# Residue replacements in a minibinder against a bacterial IS200-like transposase

Target, a bacterial transposase IS200-like protein: MQCGATHTTPSTPHSVGPTKHITMSYTTSYYHIVIRTYRSEPTINEEYERELYAYIYGIAKNLKCQTYRIGGIADHIHMFVSLPSYLSLASFVQRVKTDSSKWLKANPHFPDFRGWGREYAGFSYSLRDKDMIVGYIMKQKEHHRKKTFAEEHRGFLTENGVSIDERYFLRDD

Starting binder: QPSALYLDPEGLEEMFEFIMRFYAEDAKNPEELAARLSRTLSDVQGDFETDPDDFERRYRKIMAKVQ

Predicted starting complex, target first:
């Protein structure tokens, strides 16, 4: 599998001692990420959501991330990605939110979009979790026939050991 | 207005295959897959900085896969 592993290769100019060695590091950083629309309102037009996913794919590709899956419904998206070792999760999410928000606000197919919600969730996983998580993301429409985003998100946070404070849960005020 | 995103030709091809996989999940037959893929790729063309001839070549390549 091609992952977000980062190989740091120092340059090897005319050397002055042991620093002329080429050093490589091996890393993987896989994340299941959820972002939601402002106030969790259903403002992602599902007829054009794949155009949004393509744009987000491009954002991630420019950040040297590997995108394995993007999916969701009108009020939130899931991503499973691997990040290079030099890129923090917070920076990745900030870049995705900022650039995709500009795109959405300028796109006439998304007239009700008002922005993303204040927080995101992101949890790290191993390579062996990839097929399970990708499969879950592929079935977002099916999953949400019976379960709201709020119900899903409570489970997601709880399964990853996050305590929920109801005063702030899915709030943008 | 948002800036177009640069993708080199390999990255553009990878993005096309990523989109194709979405429609392969839903489409009833190859003709429907091709129609949905074609619409989406045309709709996103302006979002990516690329040579139009290279875009067309990669487009034809992916469309050949769905036939």
């Amino acid at each position: 599998m091609q992952c977000g592993a980062t190989h740091t290769t120092p340059s090897t100019p005319h050397s002055v001692g042991p620093t002329k060695h080429i050093t490589m590091s091996y890393t993987t950083s896989y994340y299941h990420i959820v972002i939601r629309t402002y106030r969790s309102e259903p403002t992602i037009n599902e007829e054009y959501e794949r155009e949004l996913y393509a744009y987000i794919y491009g954002i991630a590709k420019n950040l040297k991330c590997q995108t394995y899956r993007i999916g969701g419904i009108a009020d939130h998206i899931h991503m499973f990605v691997s990040l290079p070792s030099y890129l923090s999760l917070a920076s990745f999410v900030q870049r995705v939110k900022t650039d995709s928000s500009k795109w959405l606000k300028a796109n006439p197919h998304f007239p009700d979009f008002r922005g993303w919600g204040r927080e995101y969730a992101g949890f790290s996983y191993s390579l062996r979790d990839k097929d399970m998580i990708v499969g879950y993301i592929m079935k977002q429409k099916e999953h949400h026939r019976k379960k709201t985003f709020a119900e899903e998100h409570r489970g997601f946070l709880t399964e990853n050991g996050v305590s929920i404070d109801e005063r702030y849960f899915l709030r943008d005020d | 207005q948002p800036s177009a995103l640069y993708l080199d030709p390999e990255g553009l091809e990878e993005m096309f295959e990523f989109i194709m996989r979405f429609y392969a999940e839903d489409a009833k037959n190859p003709e429907e897959l091709a129609a949905r893929l074609s619409r989406t790729l045309s709709d996103v063309q302006g979002d990516f900085e690329t040579d139009p001839d290279d875009f067309e070549r990669r487009y034809r390549k992916i469309m050949a896969k769905v036939q």

All structures were modelled, and all effects on binding were predicted from those models rather than measured.

## D47M

Binder D47, in helix 2, lay against target Y55 and W103 and formed a hydrogen bond with W103. Its replacement by methionine ranked worse than the starting design, which was retained. M47 touched both aromatic rings and target E51, but the hydrogen bond disappeared, as did the contact between binder T40 and E51. The extra nonpolar surface probably did not compensate for the lost polar interaction.

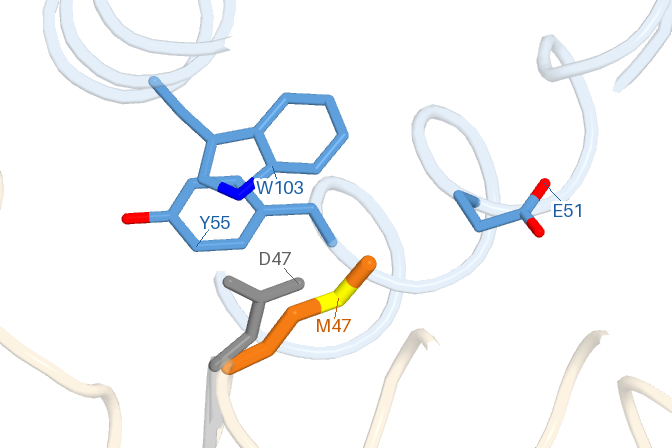
D47M beside target E51, Y55 and W103, with the old side chain gray, the new one orange and target residues blue. Each close-up shows one of several predicted models, with close polar atoms joined by dashes; the text goes by what most predictions agree on, which may be fewer bonds.

## Y6W and E25N

Binder Y6, in the N-terminal loop, only grazed target N62, while E25 in helix 1 formed a salt bridge with target R69 and touched M138. With tryptophan and asparagine at these positions, the design came out far behind the starting binder in the prediction. It could not be placed reliably on the target. The shorter, neutral asparagine cannot form a salt bridge, but the added bulk at position 6 may also have mattered.

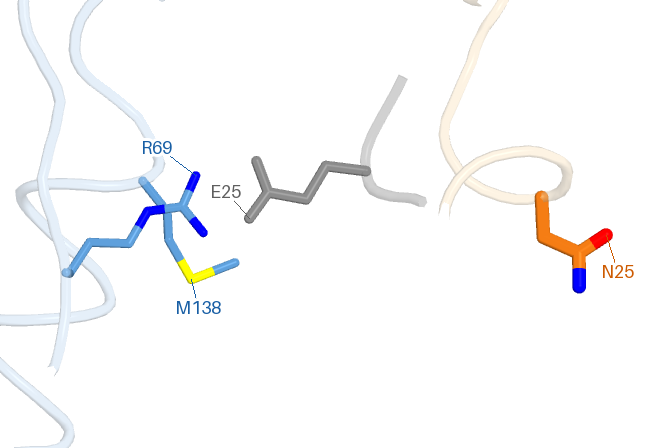
E25N, overlaid on the earlier design's pose, with target R69 and M138.

## D47E and F48L

This design lengthened binder D47, the hydrogen-bond partner of target W103, and replaced the adjoining loop residue F48, which lightly brushed target A54, Y55 and G58. The predicted effect was strongly negative, and the starting design was kept. No dependable binding mode emerged. Glutamate may have carried the charge too far out, or leucine may have supported the loop less well than phenylalanine.

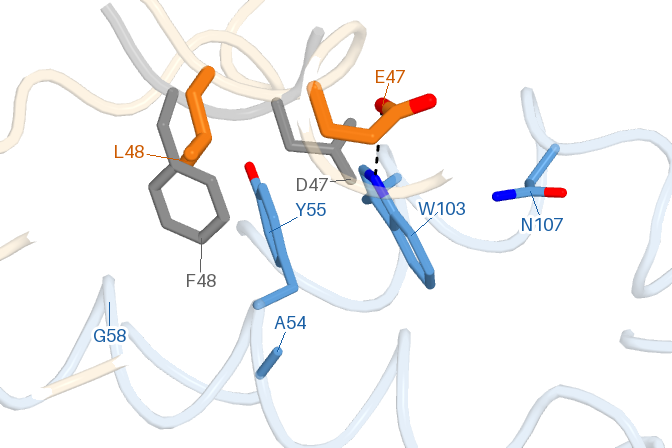
D47E and F48L with target A54, Y55, G58, W103 and N107.

## M63L

Binder M63, in helix 3, had no persistent contact with the target. Leucine there was predicted to be highly damaging and was not adopted. L63 also stayed clear of the target, yet binder P2 lost its contacts with target K102, W103 and A106, while binder R36 gained a hydrogen bond to the backbone of target E47. The effect was presumably indirect, perhaps through the binder's internal packing.

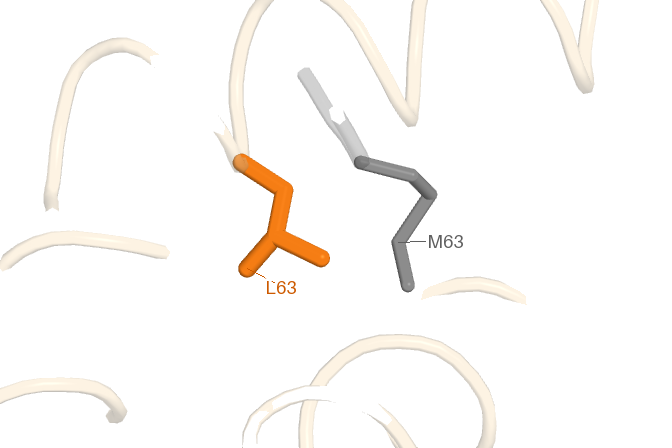
M63L, with no target residue near enough to be drawn.

## D26E and V44H

Binder D26 in helix 1 formed a salt bridge with target R50, and V44 in helix 2 rested against target E51. Replacing them with glutamate and histidine ranked far worse than the starting design, so both were discarded. E26 kept the salt bridge, and H44 touched target E51 and A54 and hydrogen-bonded to the E51 backbone. The backbone of binder Y6 gained a hydrogen bond to target N62, but binder T40 and D43 no longer touched E51, and P2 left target K102. The larger histidine may have displaced helix 2, although its effect was not separated from that of D26E.

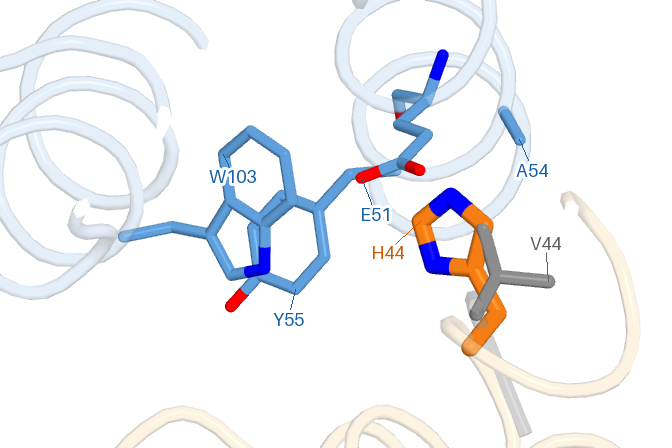
V44H with target E51, A54, Y55 and W103.

## I19L

Binder I19, in helix 1, touched target A54. The leucine variant ranked better and became the best design so far. L19 reached target R50 as well as A54, and nearby binder M15 and F18 gained contacts with A54 and Y53, respectively, although P2 lost target K102. Leucine branches farther from the backbone than isoleucine and suits helices better, which may have let helix 1 sit more closely on the target.

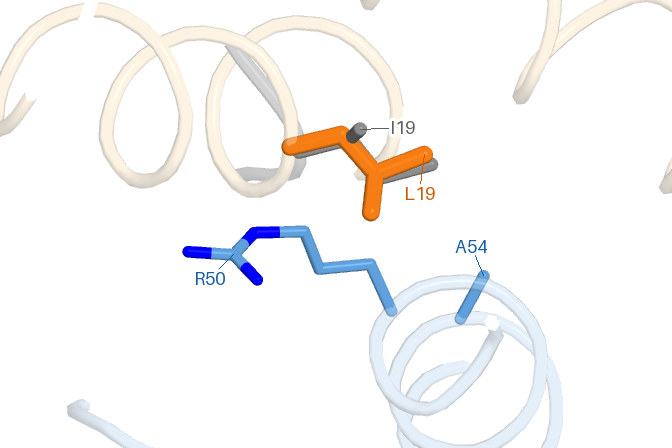
I19L with target R50 and A54.

## E14K and F18L

In helix 1 of the I19L binder, E14 formed a salt bridge with target K61, and F18 lay against target Y53, Y57 and I70. Lysine and leucine at these positions were predicted to diminish binding sharply and were dropped. The model gave no trustworthy placement. Either change could account for this, since one set a positive charge opposite K61 and the other removed an aromatic ring from a tyrosine-rich patch.

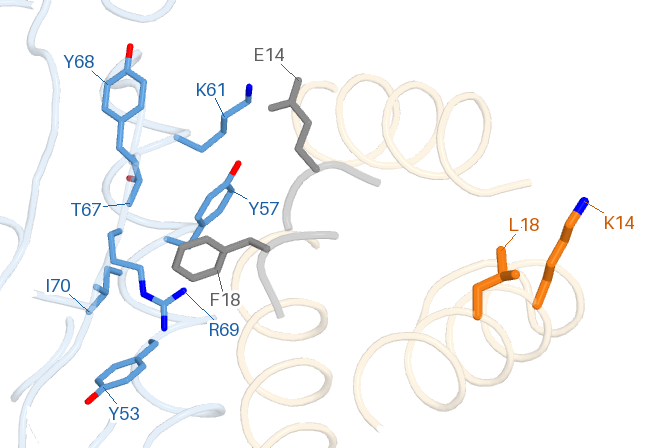
E14K and F18L, overlaid on the earlier design's pose, with target Y53, Y57, K61, I70 and their neighbors.

## E14F and Y23L

Phenylalanine replaced binder E14, the partner of target K61, and leucine replaced Y23, which leaned on target R50 from helix 1. The pair came out far behind the best design so far in the prediction. The binder adopted a different pose, with F14 against target M138 and L23 making no lasting contact. Loss of the K61 salt bridge may have released the original arrangement, though neither replacement was examined alone.

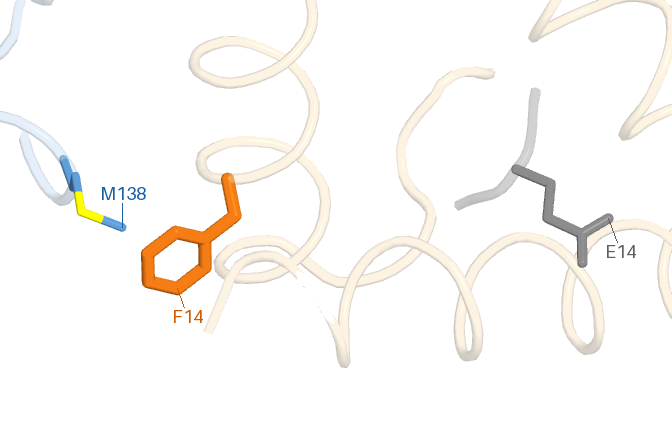
E14F with target M138, the earlier binder being overlaid on the new pose.

## E14I

Here the only change was to binder E14, exchanging the carboxylate that paired with target K61 for isoleucine. The predicted effect was severely negative, and the I19L binder was retained. The position of the variant on the target was uncertain. Together with the lysine and phenylalanine designs, this suggested that a negative charge opposite K61 helped anchor helix 1.

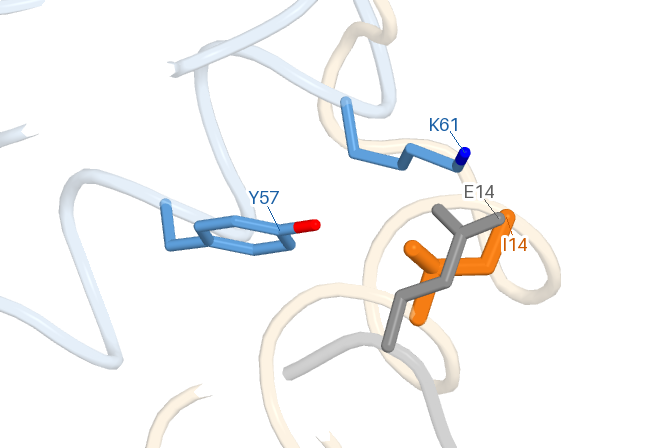
E14I, overlaid on the earlier design's pose, with target Y57 and K61.

## Y6P

Binder Y6, in marginal contact with target N62, was replaced by proline. This design ranked far worse than the best so far. P6 made a backbone hydrogen bond to N62, and binder V44 gained contacts with target A54 and Y55. However, binder S3 lost its backbone hydrogen bond to Y55, L5 left target I59, and M15 left A54. Proline restricts the backbone and may have reshaped the loop at the expense of its neighbors.

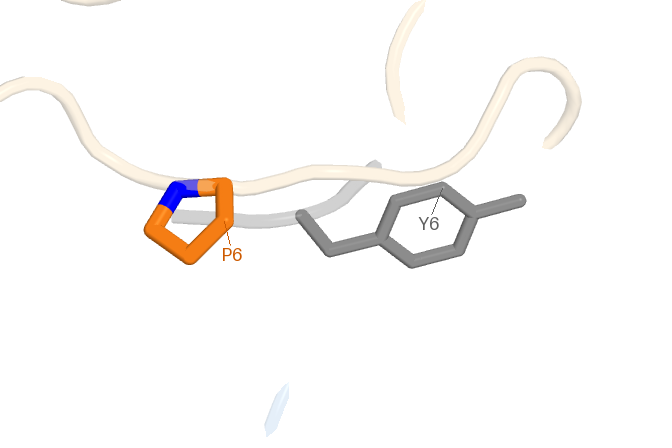
Y6P, with no target residue within drawing distance.

## D47M with L19 present

Methionine again replaced binder D47, which touched target Y55 and hydrogen-bonded to W103, this time in the I19L binder. It was predicted to be very damaging and was not kept. M47 touched both rings without the hydrogen bond, and the salt bridge between binder R39 and target E47 was lost. As before, a nonpolar side chain appeared to be a poor substitute for aspartate.

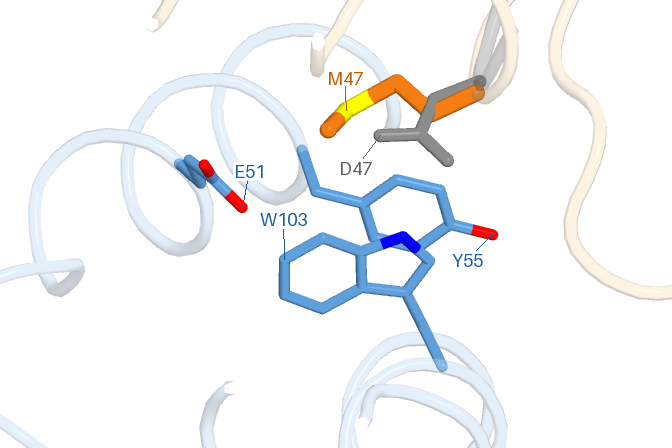
D47M in the I19L binder, with target E51, Y55 and W103.

## D26P

Binder D26, the salt-bridge partner of target R50, was changed to proline. The variant fell far behind the best design so far in the prediction, and no reliable complex was obtained. Proline removes both the charge and a backbone hydrogen-bond donor, so it probably broke the ion pair and may have distorted helix 1.

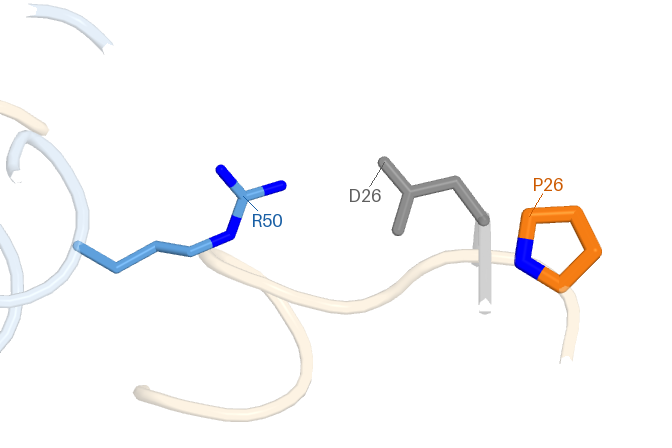
D26P, overlaid on the earlier design's pose, with target R50.

## D47L

Leucine was introduced at binder D47, again replacing the residue that lay against target Y55 and hydrogen-bonded to W103. This design ranked far worse, leaving the I19L binder in place. L47 touched both aromatic residues, and the hydrogen bond was the only interaction lost. This supported a preference for a short polar side chain despite the aromatic surroundings.

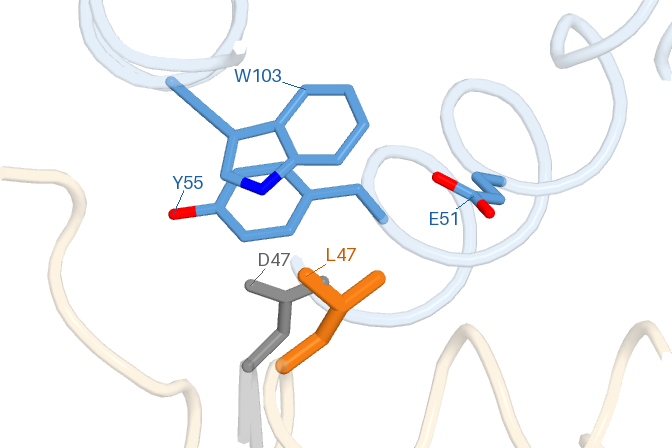
D47L with target E51, Y55 and W103.

## E25T

Binder E25, which paired with target R69 and touched M138, was replaced by threonine. The change was predicted to diminish binding greatly and was rejected. The binder had no well-defined position on the target. Like asparagine, threonine is short and uncharged, so loss of the R69 salt bridge was a plausible cause, possibly compounded by its weak helix preference.

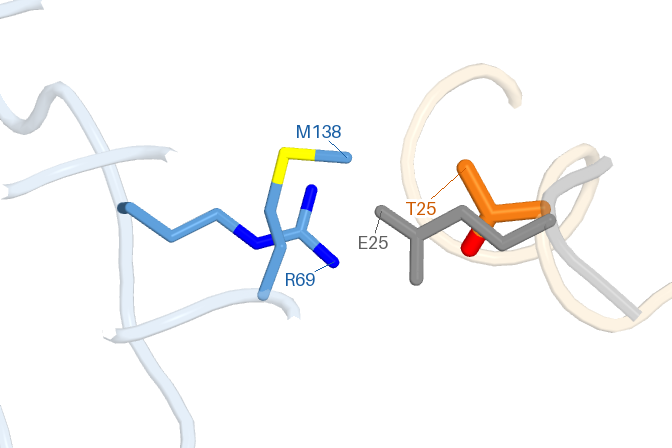
E25T with target R69 and M138.

## Y23A

Binder Y23, which rested on target R50, was trimmed to alanine. The replacement was predicted to be advantageous, and the binder carrying I19L and Y23A became the best design so far. A23 made no consistent target contact. Binder R39 gained a hydrogen bond to the backbone of target E47, while binder M15, L19 and F22 lost contacts with target A54, R50 and I70, respectively. These changes did not readily explain the gain, although alanine may have stabilized helix 1 or relieved crowding near R50.

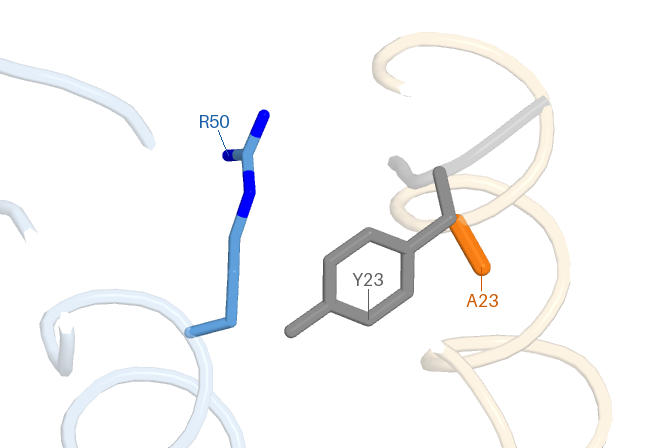
Y23A with target R50.

## L5P and E25L

Binder L5, in the N-terminal loop, lay across target Y55, G58 and I59, and E25 paired with target R69. With proline and leucine in their places, the design ranked far worse than the I19L/Y23A binder, which was kept. The model could not settle on a binding mode. The R69 salt bridge was again removed, and proline may also have covered the hydrophobic patch poorly, so the cause could not be assigned to either alone.

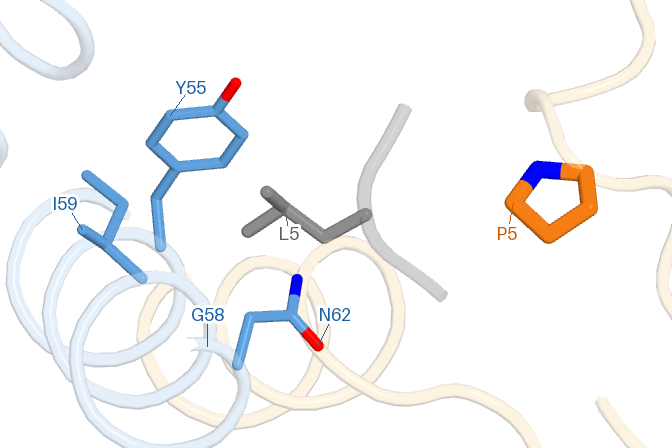
L5P, overlaid on the earlier design's pose, with target Y55, G58, I59 and N62.

## S3P

Binder S3, a loop residue whose backbone hydrogen-bonded to target Y55, was replaced by proline. The predicted effect relative to the best design so far was strongly negative. P3 preserved that bond and added contacts with target D99 and K102, while binder R39 lost its hydrogen bond to the backbone of target E47. The contacts offered little explanation for so large a drop, though a stiffer loop may have contributed.

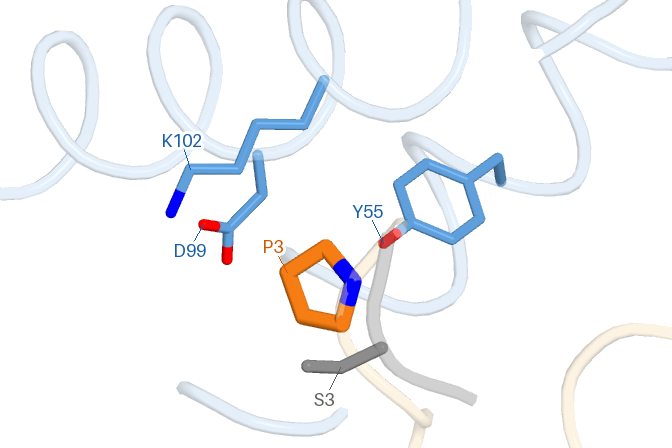
S3P with target Y55, D99 and K102.

## L5M and F22W

Binder L5 covered target Y55, G58 and I59, and F22 in helix 1 lay against target R50, Y53 and R69. With methionine and tryptophan at these positions, the design came out ahead in the prediction, and both replacements were kept. Each new residue retained its predecessor's partners. Binder Y6 gained a backbone hydrogen bond to target N62, and L7 reached target Y57 and G58, while S3 lost its bond to Y55 and F18 left Y53 and I70. Flexible methionine may have let the loop resettle, and the broad tryptophan ring may have suited the flanking arginines, but their contributions were not separated.

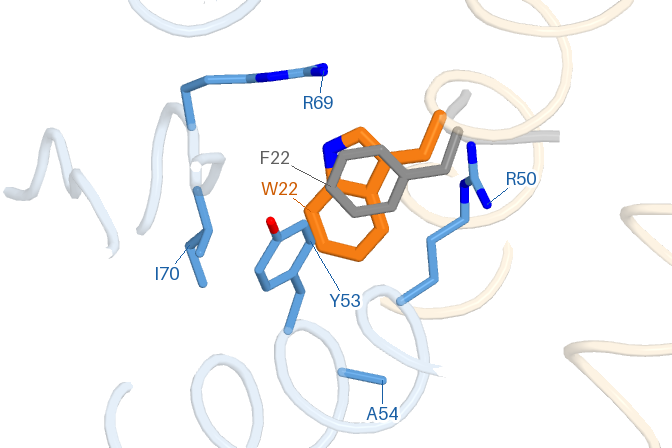
F22W with target R50, Y53, A54, R69 and I70.

## The final design and the target's preferences

The best design overall carried L5M, I19L, F22W and Y23A. It ranked far better than the starting binder, and its interface was predicted with confidence.

Final binder: QPSAMYLDPEGLEEMFEFLMRWAAEDAKNPEELAARLSRTLSDVQGDFETDPDDFERRYRKIMAKVQ

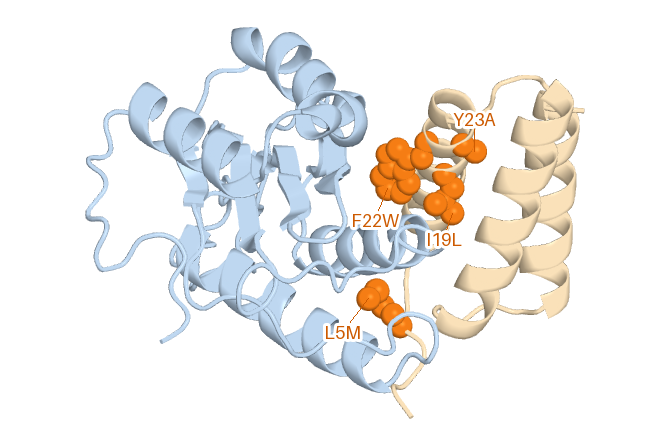
The final complex, with the target pale blue, the binder pale orange and the side chains that differ from the start as orange spheres.

The predictions favored a hydrophobic and aromatic center bordered by acidic residues. In the final model, binder M5 and L7 covered target Y55, Y57, G58 and I59, and P2 touched W103 and A106. From helix 1, binder M15 met target A54 and Y57, F18 met Y57 and Y68, and W22 met R50, Y53 and R69. Leucine was preferred to isoleucine at binder position 19 and alanine to tyrosine at 23, although neither kept a steady target contact in that model.

Around this center, binder E10 and E14 paired with target K61, E25 with R69, D26 with R50, and R39 with E47. Every design that removed the charge at binder position 14, 25 or 26 ranked far worse. Aspartate was also preferred to methionine or leucine at binder position 47, beside target W103, though its hydrogen bond was absent from the final model and it lay near the like-charged E51.

The predictions therefore favored keeping these acidic residues and making modest adjustments to the hydrophobic ones at the interface. They disfavored proline at binder positions 3, 6 and 26, and leucine at 63, away from the target. Additional contacts alone were a poor guide to predicted binding.